# Nanobody substitutions against low molecular weight phosphotyrosine protein phosphatase

The target is low molecular weight phosphotyrosine protein phosphatase, represented by this sequence: MTEAGSKSVLFVCKGNICRSPIAEAVFRKLVTDENVSDNWAIDSSAVSDWNVGRPPDPRAVSCLRNHGISTAHTARQIIREDFATFDYILCMSWAGPQTQELSAA

The starting binder is a 120-residue nanobody (VHH): EVQLVESGGGLVQPGRSLTLSCAASGFSVDDNLMGWYRQAPGKQRELVAAILSSLTYYIDSVRGRFTISRDNAKNSIYLQMNSLRPEDTALYYCARIIIFRRRLSITDYWGQGTQVTVSS

Co-folded model of the target and the binder:
Amino acid sequence: MTEAGSKSVLFVCKGNICRSPIAEAVFRKLVTDENVSDNWAIDSSAVSDWNVGRPPDPRAVSCLRNHGISTAHTARQIIREDFATFDYILCMSWAGPQTQELSAA
Amino acid sequence: EVQLVESGGGLVQPGRSLTLSCAASGFSVDDNLMGWYRQAPGKQRELVAAILSSLTYYIDSVRGRFTISRDNAKNSIYLQMNSLRPEDTALYYCARIIIFRRRLSITDYWGQGTQVTVSS
């Protein structure tokens, strides 16, 4: 019997050291708090190969730690097989005039 | 504002080719998961192909015949459709995909569609 009721989600951003590791860690905490973590496979990945092998940005780690959330992710690039493996792939917007404006603020 | 404008549809005979174009404005196609969908009469809309950066995805019925591509300078994506069959007859939509699912994706923007009709 495969993992009955199991679901899987992949969070994707450009570099996989800030936005997507944060989203992954927060989602993992939410499903853990709801006692359904065994029903979920959760990961994150990057569009680019710029940061492959690196841990999350220290600022992201600090932000998560200040909210009681830990992370142990290592950046990886999204691969073609991910489209077959994950039930949900969530692509986080990281470009455009609106995104730049919010970052600058 | 976000706009997606499809073009390139038409009436063609089986075995012929068409190239669909989608010009995007208000966001960069390079930074987003983009796709082509189609809807045949009486059928549900289905994903045909998707592109994210250099990665492409195709449904089995079009693999080897259709090619999705991107031109960042023109902020556009394309669907090259070769060896067209009557089963490919549909209204084709360009879309930005927020959540990709194997069965049905969630998109936040659609074009108006461009009709492709393949018949003798």
């Amino acid at each position: 019997m495969t993992e009955a009721g199991s679901k899987s989600v992949l969070f994707v951003c450009k570099g996989n050291i800030c936005r997507s590791p944060i989203a992954e860690a927060v989602f993992r905490k939410l499903v853990t708090d709801e006692n359904v973590s065994d029903n979920w496979a959760i990961d994150s990945s990057a569009v680019s190969d710029w940061n492959v092998g690196r841990p999350p940005d220290p600022r992201a780690v600090s932000c998560l730690r200040n909210h009681g959330i830990s992370t142990a992710h290592t950046a990886r690039q999204i691969i073609r097989e991910d489209f077959a493996t994950f039930d949900y792939i969530l692509c986080m917007s990281w470009a455009g005039p609106q995104t730049q404006e919010l970052s600058a603020a | 504002e976000v706009q997606l404008v499809e073009s390139g549809g038409g009436l063609v005979q089986p075995g012929r080719s068409l190239t669909l174009s989608c010009a995007a404005s208000g966001f960069s196609v390079d930074d987003n998961l983009m796709g082509w969908y189609r809807q045949a009469p009486g059928k549900q809309r289905e994903l045909v192909a998707a592109i994210l950066s250099s990665l492409t995805y195709y449904i089995d019925s079009v693999r080897g015949r259709f090619t999705i591509s991107r031109d960042n300078a023109k902020n556009s994506i394309y669907l090259q459709m070769n060896s067209l069959r009557p089963e490919d007859t549909a209204l084709y939509y360009c879309a930005r995909i927020i959540i990709f699912r194997r069965r049905l994706s969630i998109t936040d923007y659609w074009g108006q569609g461009t009709q492709v009709t393949v018949s003798s």

The site centres on a target strand running from Y88 to C91, which the binder's CDR3 pairs with through backbone hydrogen bonds. Beside it, target V47, I78, I79 and F83 form a hydrophobic patch that meets CDR2. The site also carries charge: target K14 forms a salt bridge with CDR1, and target D87 forms one with CDR3.

Every structure here is a prediction, and every outcome comes from scoring those computed interfaces rather than from measurement. Residues are numbered sequentially along each chain, not by an antibody scheme. Each mutant is made from, and compared with, the best design so far, called the working design.

## R101S

Replacing R101 in CDR3 with serine makes predicted binding stronger. The arginine rests against target Y88, and the much smaller serine keeps that contact. The long, charged side chain therefore seems unnecessary, and it may cost more to accommodate than it returns. R101S is carried forward.

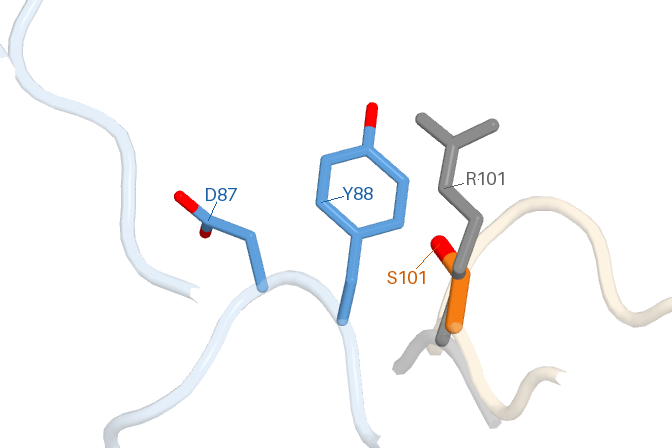
R101S beside target D87 and Y88, with the old side chain in gray, the new one in orange and target residues in blue. The close-ups each come from a single predicted structure, whose polar contacts are dashed; the discussion ignores those that don't recur across predictions.

## I98Y

The I98Y mutant scores about level with the working design. Either residue at this CDR3 position makes a backbone-to-backbone hydrogen bond with target C91. A contact made through the main chain can survive a change of side chain, which probably explains the tolerance. I98 stays.

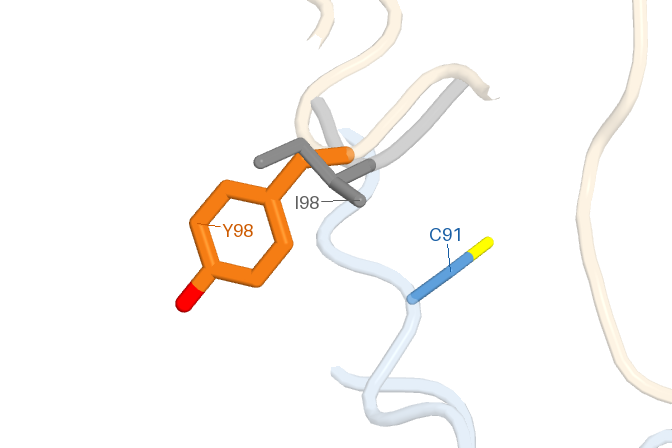
I98Y shown with target C91.

## S101K

With lysine at position 101, the modelled interaction gets weaker. Lysine keeps serine's contact with target Y88 and adds a hydrogen bond to it, but the neighbouring binder residue R102 loses its hydrogen bond to the backbone of target F83. A long, positive side chain here may unsettle that neighbour, so a new hydrogen bond need not be a net gain. S101 is retained.

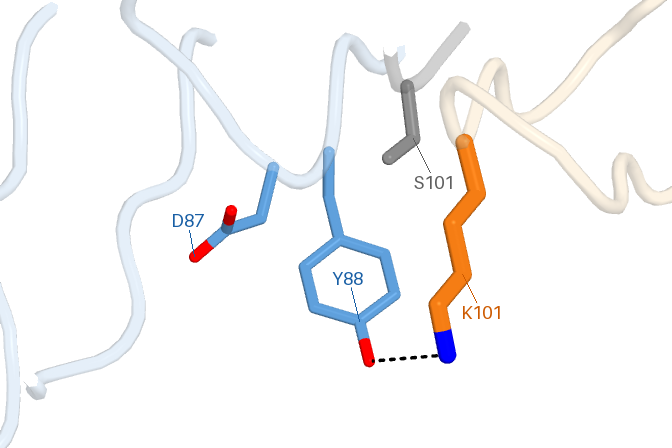
S101K next to target D87 and Y88.

## N32T

N32T, in CDR1, leaves predicted binding essentially unchanged. Asparagine only grazes target C91 and S93, and threonine does the same. Exchanging small polar residues at so light a contact appears to matter little, and the working design keeps N32.

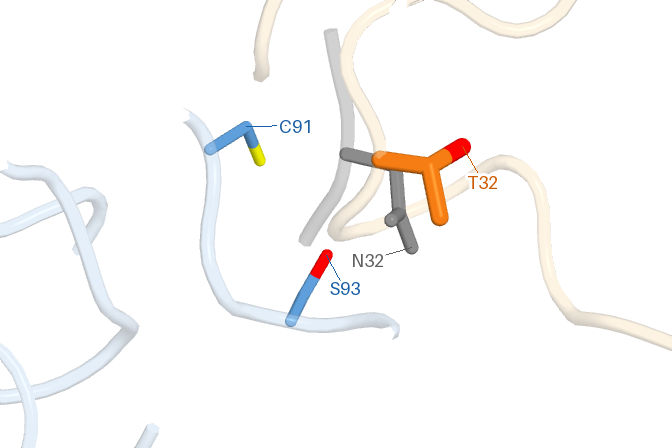
N32T with target C91 and S93.

## L55F

Phenylalanine in place of L55 in CDR2 scores about the same as the working design. Leucine lies against target I78, I79, R80 and F83, whereas the aromatic ring reaches only R80 and F83. Binder R102 also loses its hydrogen bonds to the backbone of target F83 and F86. These losses would suggest a penalty, so the contacts do not explain the even result. The substitution is not kept.

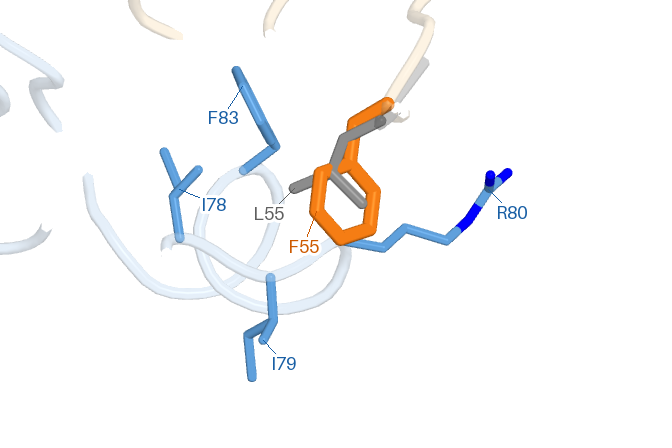
L55F among target I78, I79, R80 and F83.

## S101M

The S101M mutant scores below the working design. Methionine touches target Y88 just as serine does, so the contacts alone give no reason. However, arginine, lysine and now uncharged methionine all trail serine, which points to side-chain length more than charge as the problem. Serine remains.

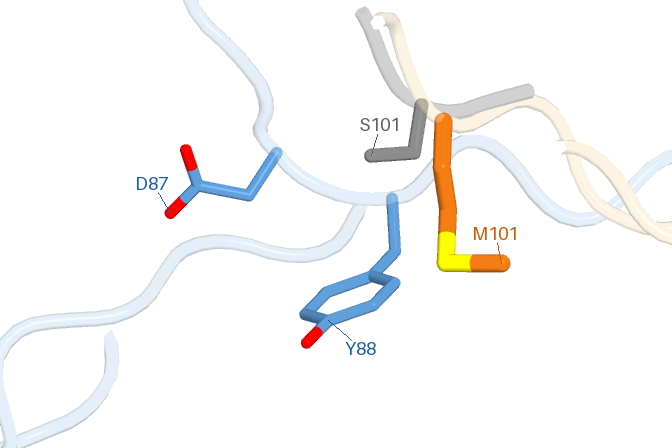
S101M alongside target D87 and Y88.

## I99F

Predicted binding is weaker when I99 in CDR3 becomes phenylalanine. Isoleucine fits against target Y88 and L90, which project from the same face of the strand. The mutant cannot be placed reliably on the target, so its contacts are unknown. One possibility is that the rigid ring is too bulky for the space the branched side chain fills. I99 is kept.

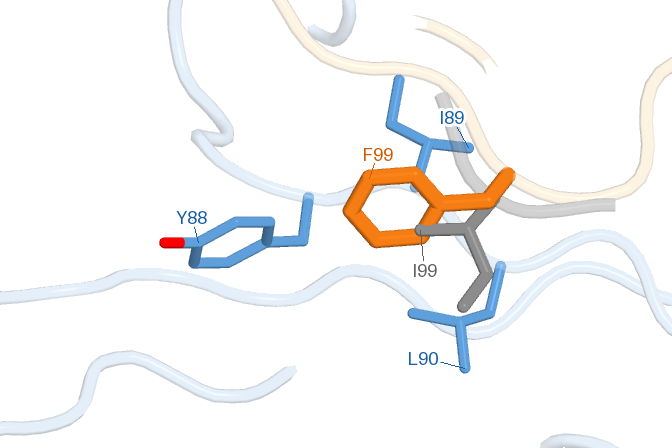
I99F with target Y88, I89 and L90.

## L55P

Proline at position 55 makes the modelled interaction stronger. It meets the same target residues as leucine, namely I78, I79, R80 and F83, so no new contact accounts for the gain. Proline restricts the backbone in a way that leucine and phenylalanine do not, and it may hold CDR2 in a shape suited to the patch. L55P joins R101S in the working design.

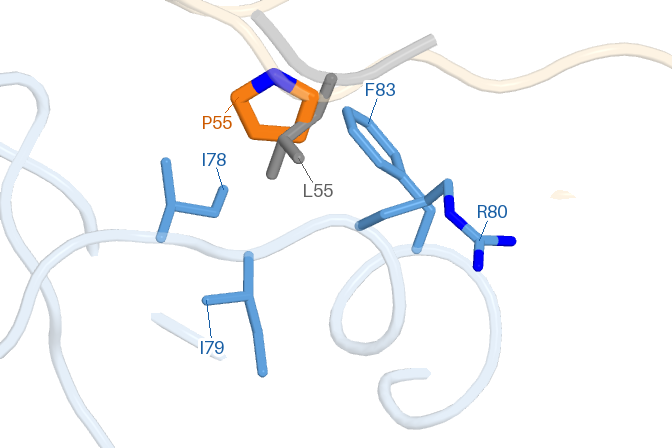
L55P beside target I78, I79, R80 and F83.

## R102Y

Changing R102 in CDR3 to tyrosine weakens predicted binding. Arginine forms a salt bridge with target D87, leans on A84, and hydrogen bonds to the backbone of F83, A84 and F86. Tyrosine manages only a glancing contact with D87. Binder S101 gains a hydrogen bond to the backbone of target D87, while binder I99 loses contact with target Y88. A neutral phenol apparently cannot replace a guanidinium group, which can serve an acid and backbone carbonyls at once. R102 stays.

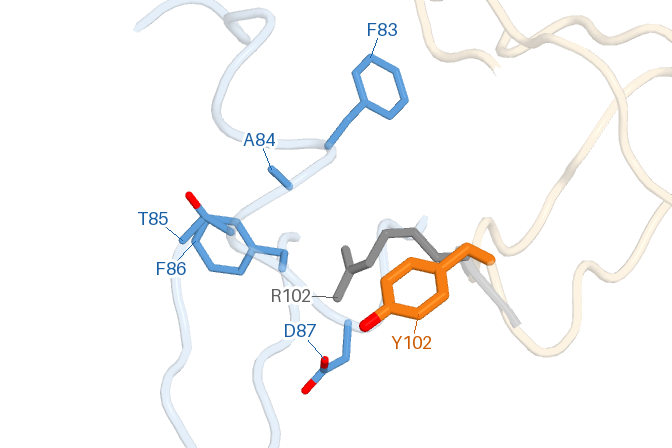
R102Y with the target segment from F83 to D87.

## L52K

The CDR2 substitution L52K scores far below the working design. Leucine sits against target V12, V47 and I78, all of them aliphatic. The lysine mutant yields no dependable model of the complex, but a likely cause is the cost of stripping water from a charged group where these residues offer no polar partner. It is not carried forward.

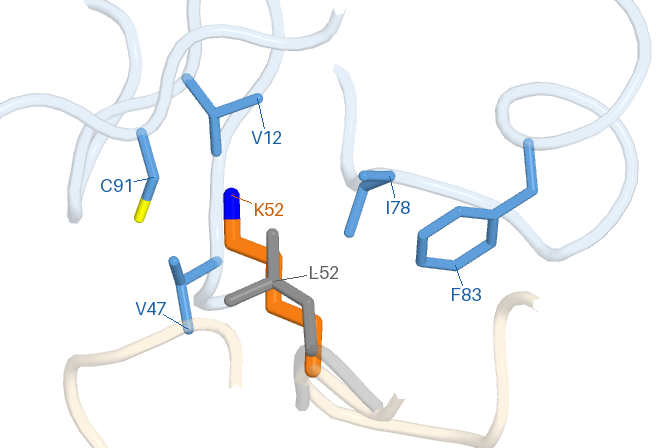
L52K, laid onto the earlier design's pose, with target V12, V47, I78, F83 and C91.

## I99N

The modelled interaction gets weaker with asparagine at position 99. The new residue still touches target L90 but loses isoleucine's contact with target Y88. A polar amide is probably a poor match for this nonpolar surface. Together with I99F, this suggests that both shape and hydrophobicity matter here, and isoleucine remains.

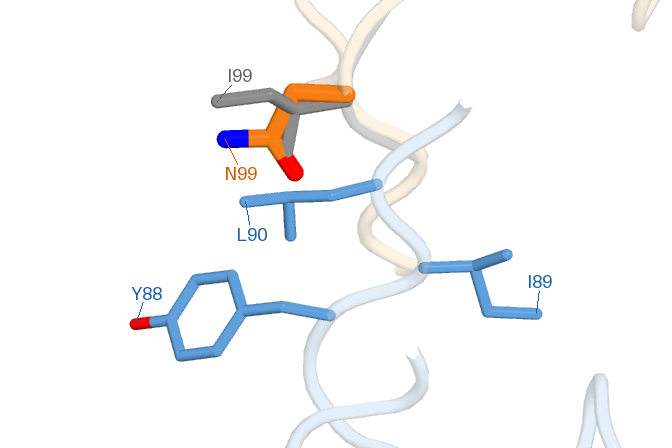
I99N next to target Y88, I89 and L90.

## L52I

Exchanging L52 for its isomer isoleucine gives stronger predicted binding. The side chain keeps target V47 and I78, gives up V12 and picks up F83. Its neighbours adjust as well: binder S53 now touches target V47 and hydrogen bonds to target Q77, while binder P55 loses contact with target F83. Branching closer to the backbone may seat the loop better while preserving the nonpolar character that lysine lacks. L52I enters the working design.

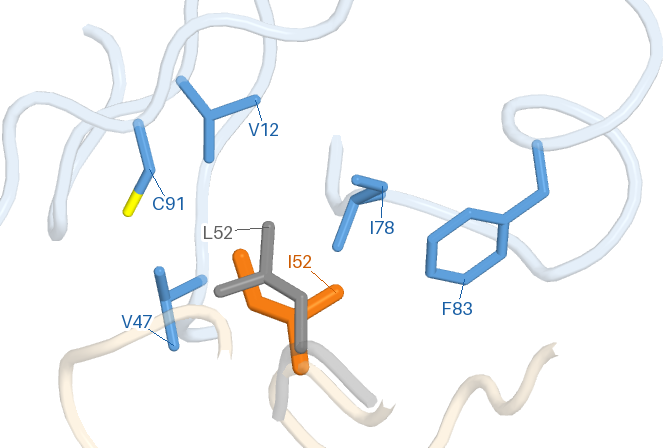
L52I among target V12, V47, I78, F83 and C91.

## D31W

D31W, in CDR1, makes no clear difference to the modelled interaction. Both residues lie against target K14 and use their backbone to hydrogen bond with target S93. Tryptophan gives up the salt bridge to K14 but reaches target V47 and W50, so added packing may roughly offset the lost charge pair. The working design keeps D31.

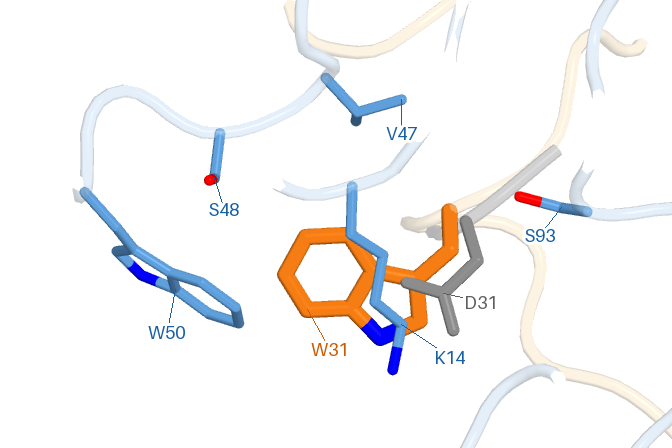
D31W with target K14, V47, S48, W50 and S93.

## Y57R

Predicted binding is much weaker when arginine replaces Y57 in CDR2. Both side chains contact target F83, and binder P55 even regains its own contact with that residue, so the pattern of contacts does not explain the drop. Chemistry may: an aromatic ring is a natural partner for phenylalanine, while arginine brings flexibility and charge to a hydrophobic patch. Y57 is retained.

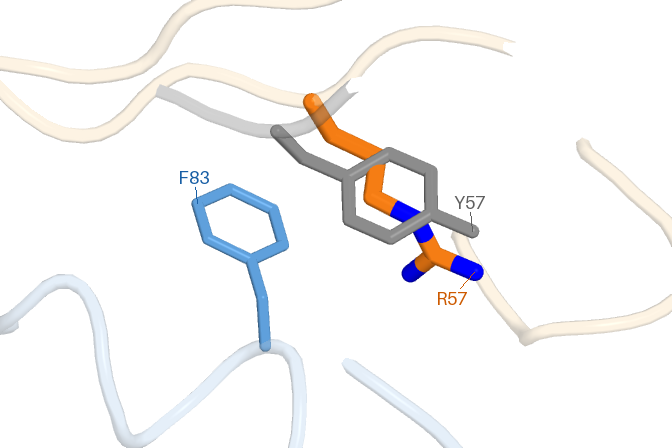
Y57R beside target F83.

## R102Y in the L52I background

Made in the working design that now includes L52I, R102Y again scores below its parent. Arginine's salt bridge to target D87 and its hydrogen bonds to the backbone of target F83, A84 and F86 disappear, leaving tyrosine just brushing D87. Binder P55 recovers contact with target F83, which evidently does not compensate. The same result in both backgrounds supports a role for the arginine's polar network, and R102 stays.

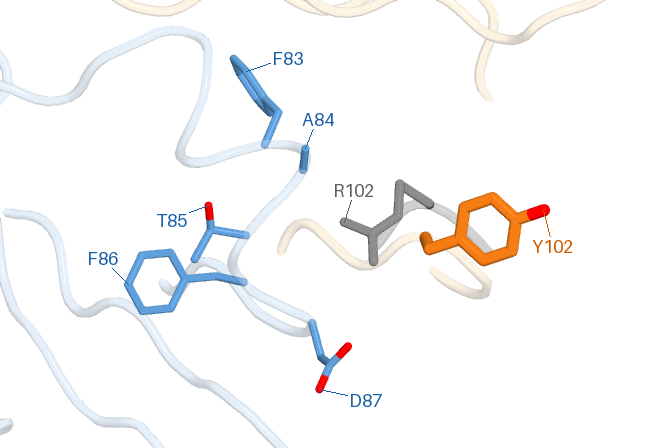
R102Y alongside target F83, A84, T85, F86 and D87.

## L104G

With glycine in place of L104 in CDR3, the modelled interaction gets stronger. Neither residue makes a consistent contact with the target, so the interface offers no direct explanation. Glycine permits backbone angles that are unfavourable for leucine and might ease the loop into its bound shape, but this is conjecture. L104G is carried forward.

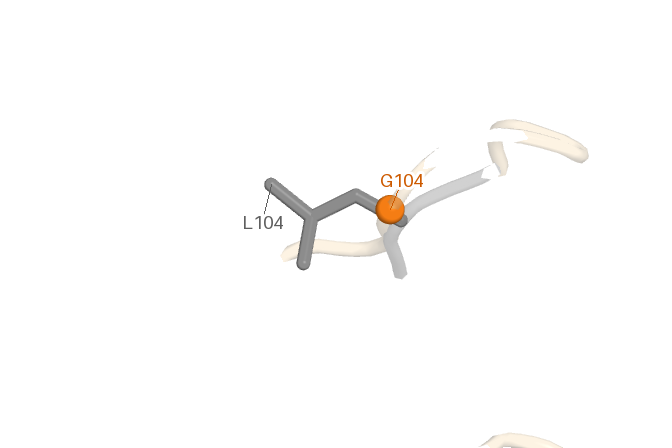
L104G, with no target residue near enough to be drawn.

## L52I/L55P/R101S/L104G

The best design of the series has this sequence: EVQLVESGGGLVQPGRSLTLSCAASGFSVDDNLMGWYRQAPGKQRELVAAIISSPTYYIDSVRGRFTISRDNAKNSIYLQMNSLRPEDTALYYCARIIIFSRRGSITDYWGQGTQVTVSS

It carries L52I/L55P/R101S/L104G and scores far above the starting nanobody, with a confidently predicted interface.

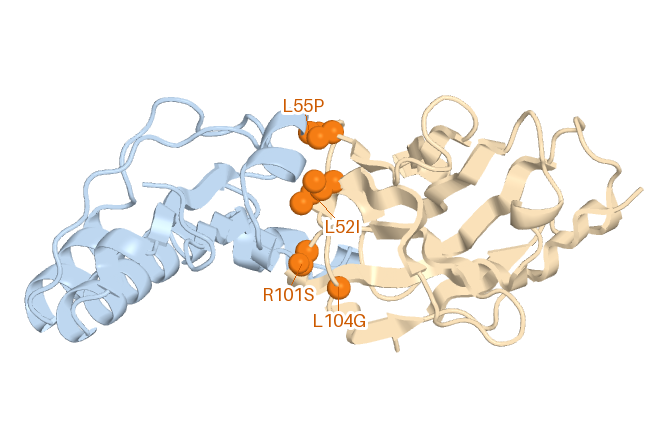
The whole final complex, with the target in pale blue, the binder in pale orange and the side chains that differ from the start as orange spheres.

## What the target wants from a binder

The predictions favour a CDR3 that pairs with the target strand, with the backbones of binder I98 and F100 bonded to target C91 and I89. Position 98 tolerates tyrosine, but position 99 does best with isoleucine against target Y88 and L90. A small residue is preferred at 101, and arginine at 102 engages target D87 and the nearby backbone.

On the hydrophobic patch, the models favour isoleucine at binder position 52, proline at 55 and tyrosine at 57. Target F83 is a shared partner for binder L33, I52, Y57 and F100. In CDR1, binder D30 and D31 form salt bridges with target K14, although tryptophan serves about as well at 31. Away from direct contact, glycine is preferred to leucine at 104.

The predictions argue most strongly against a long, positively charged side chain at binder position 52 or 57. They also disfavour a bulky ring or polar amide at 99, a long side chain at 101, and tyrosine in place of the arginine at 102.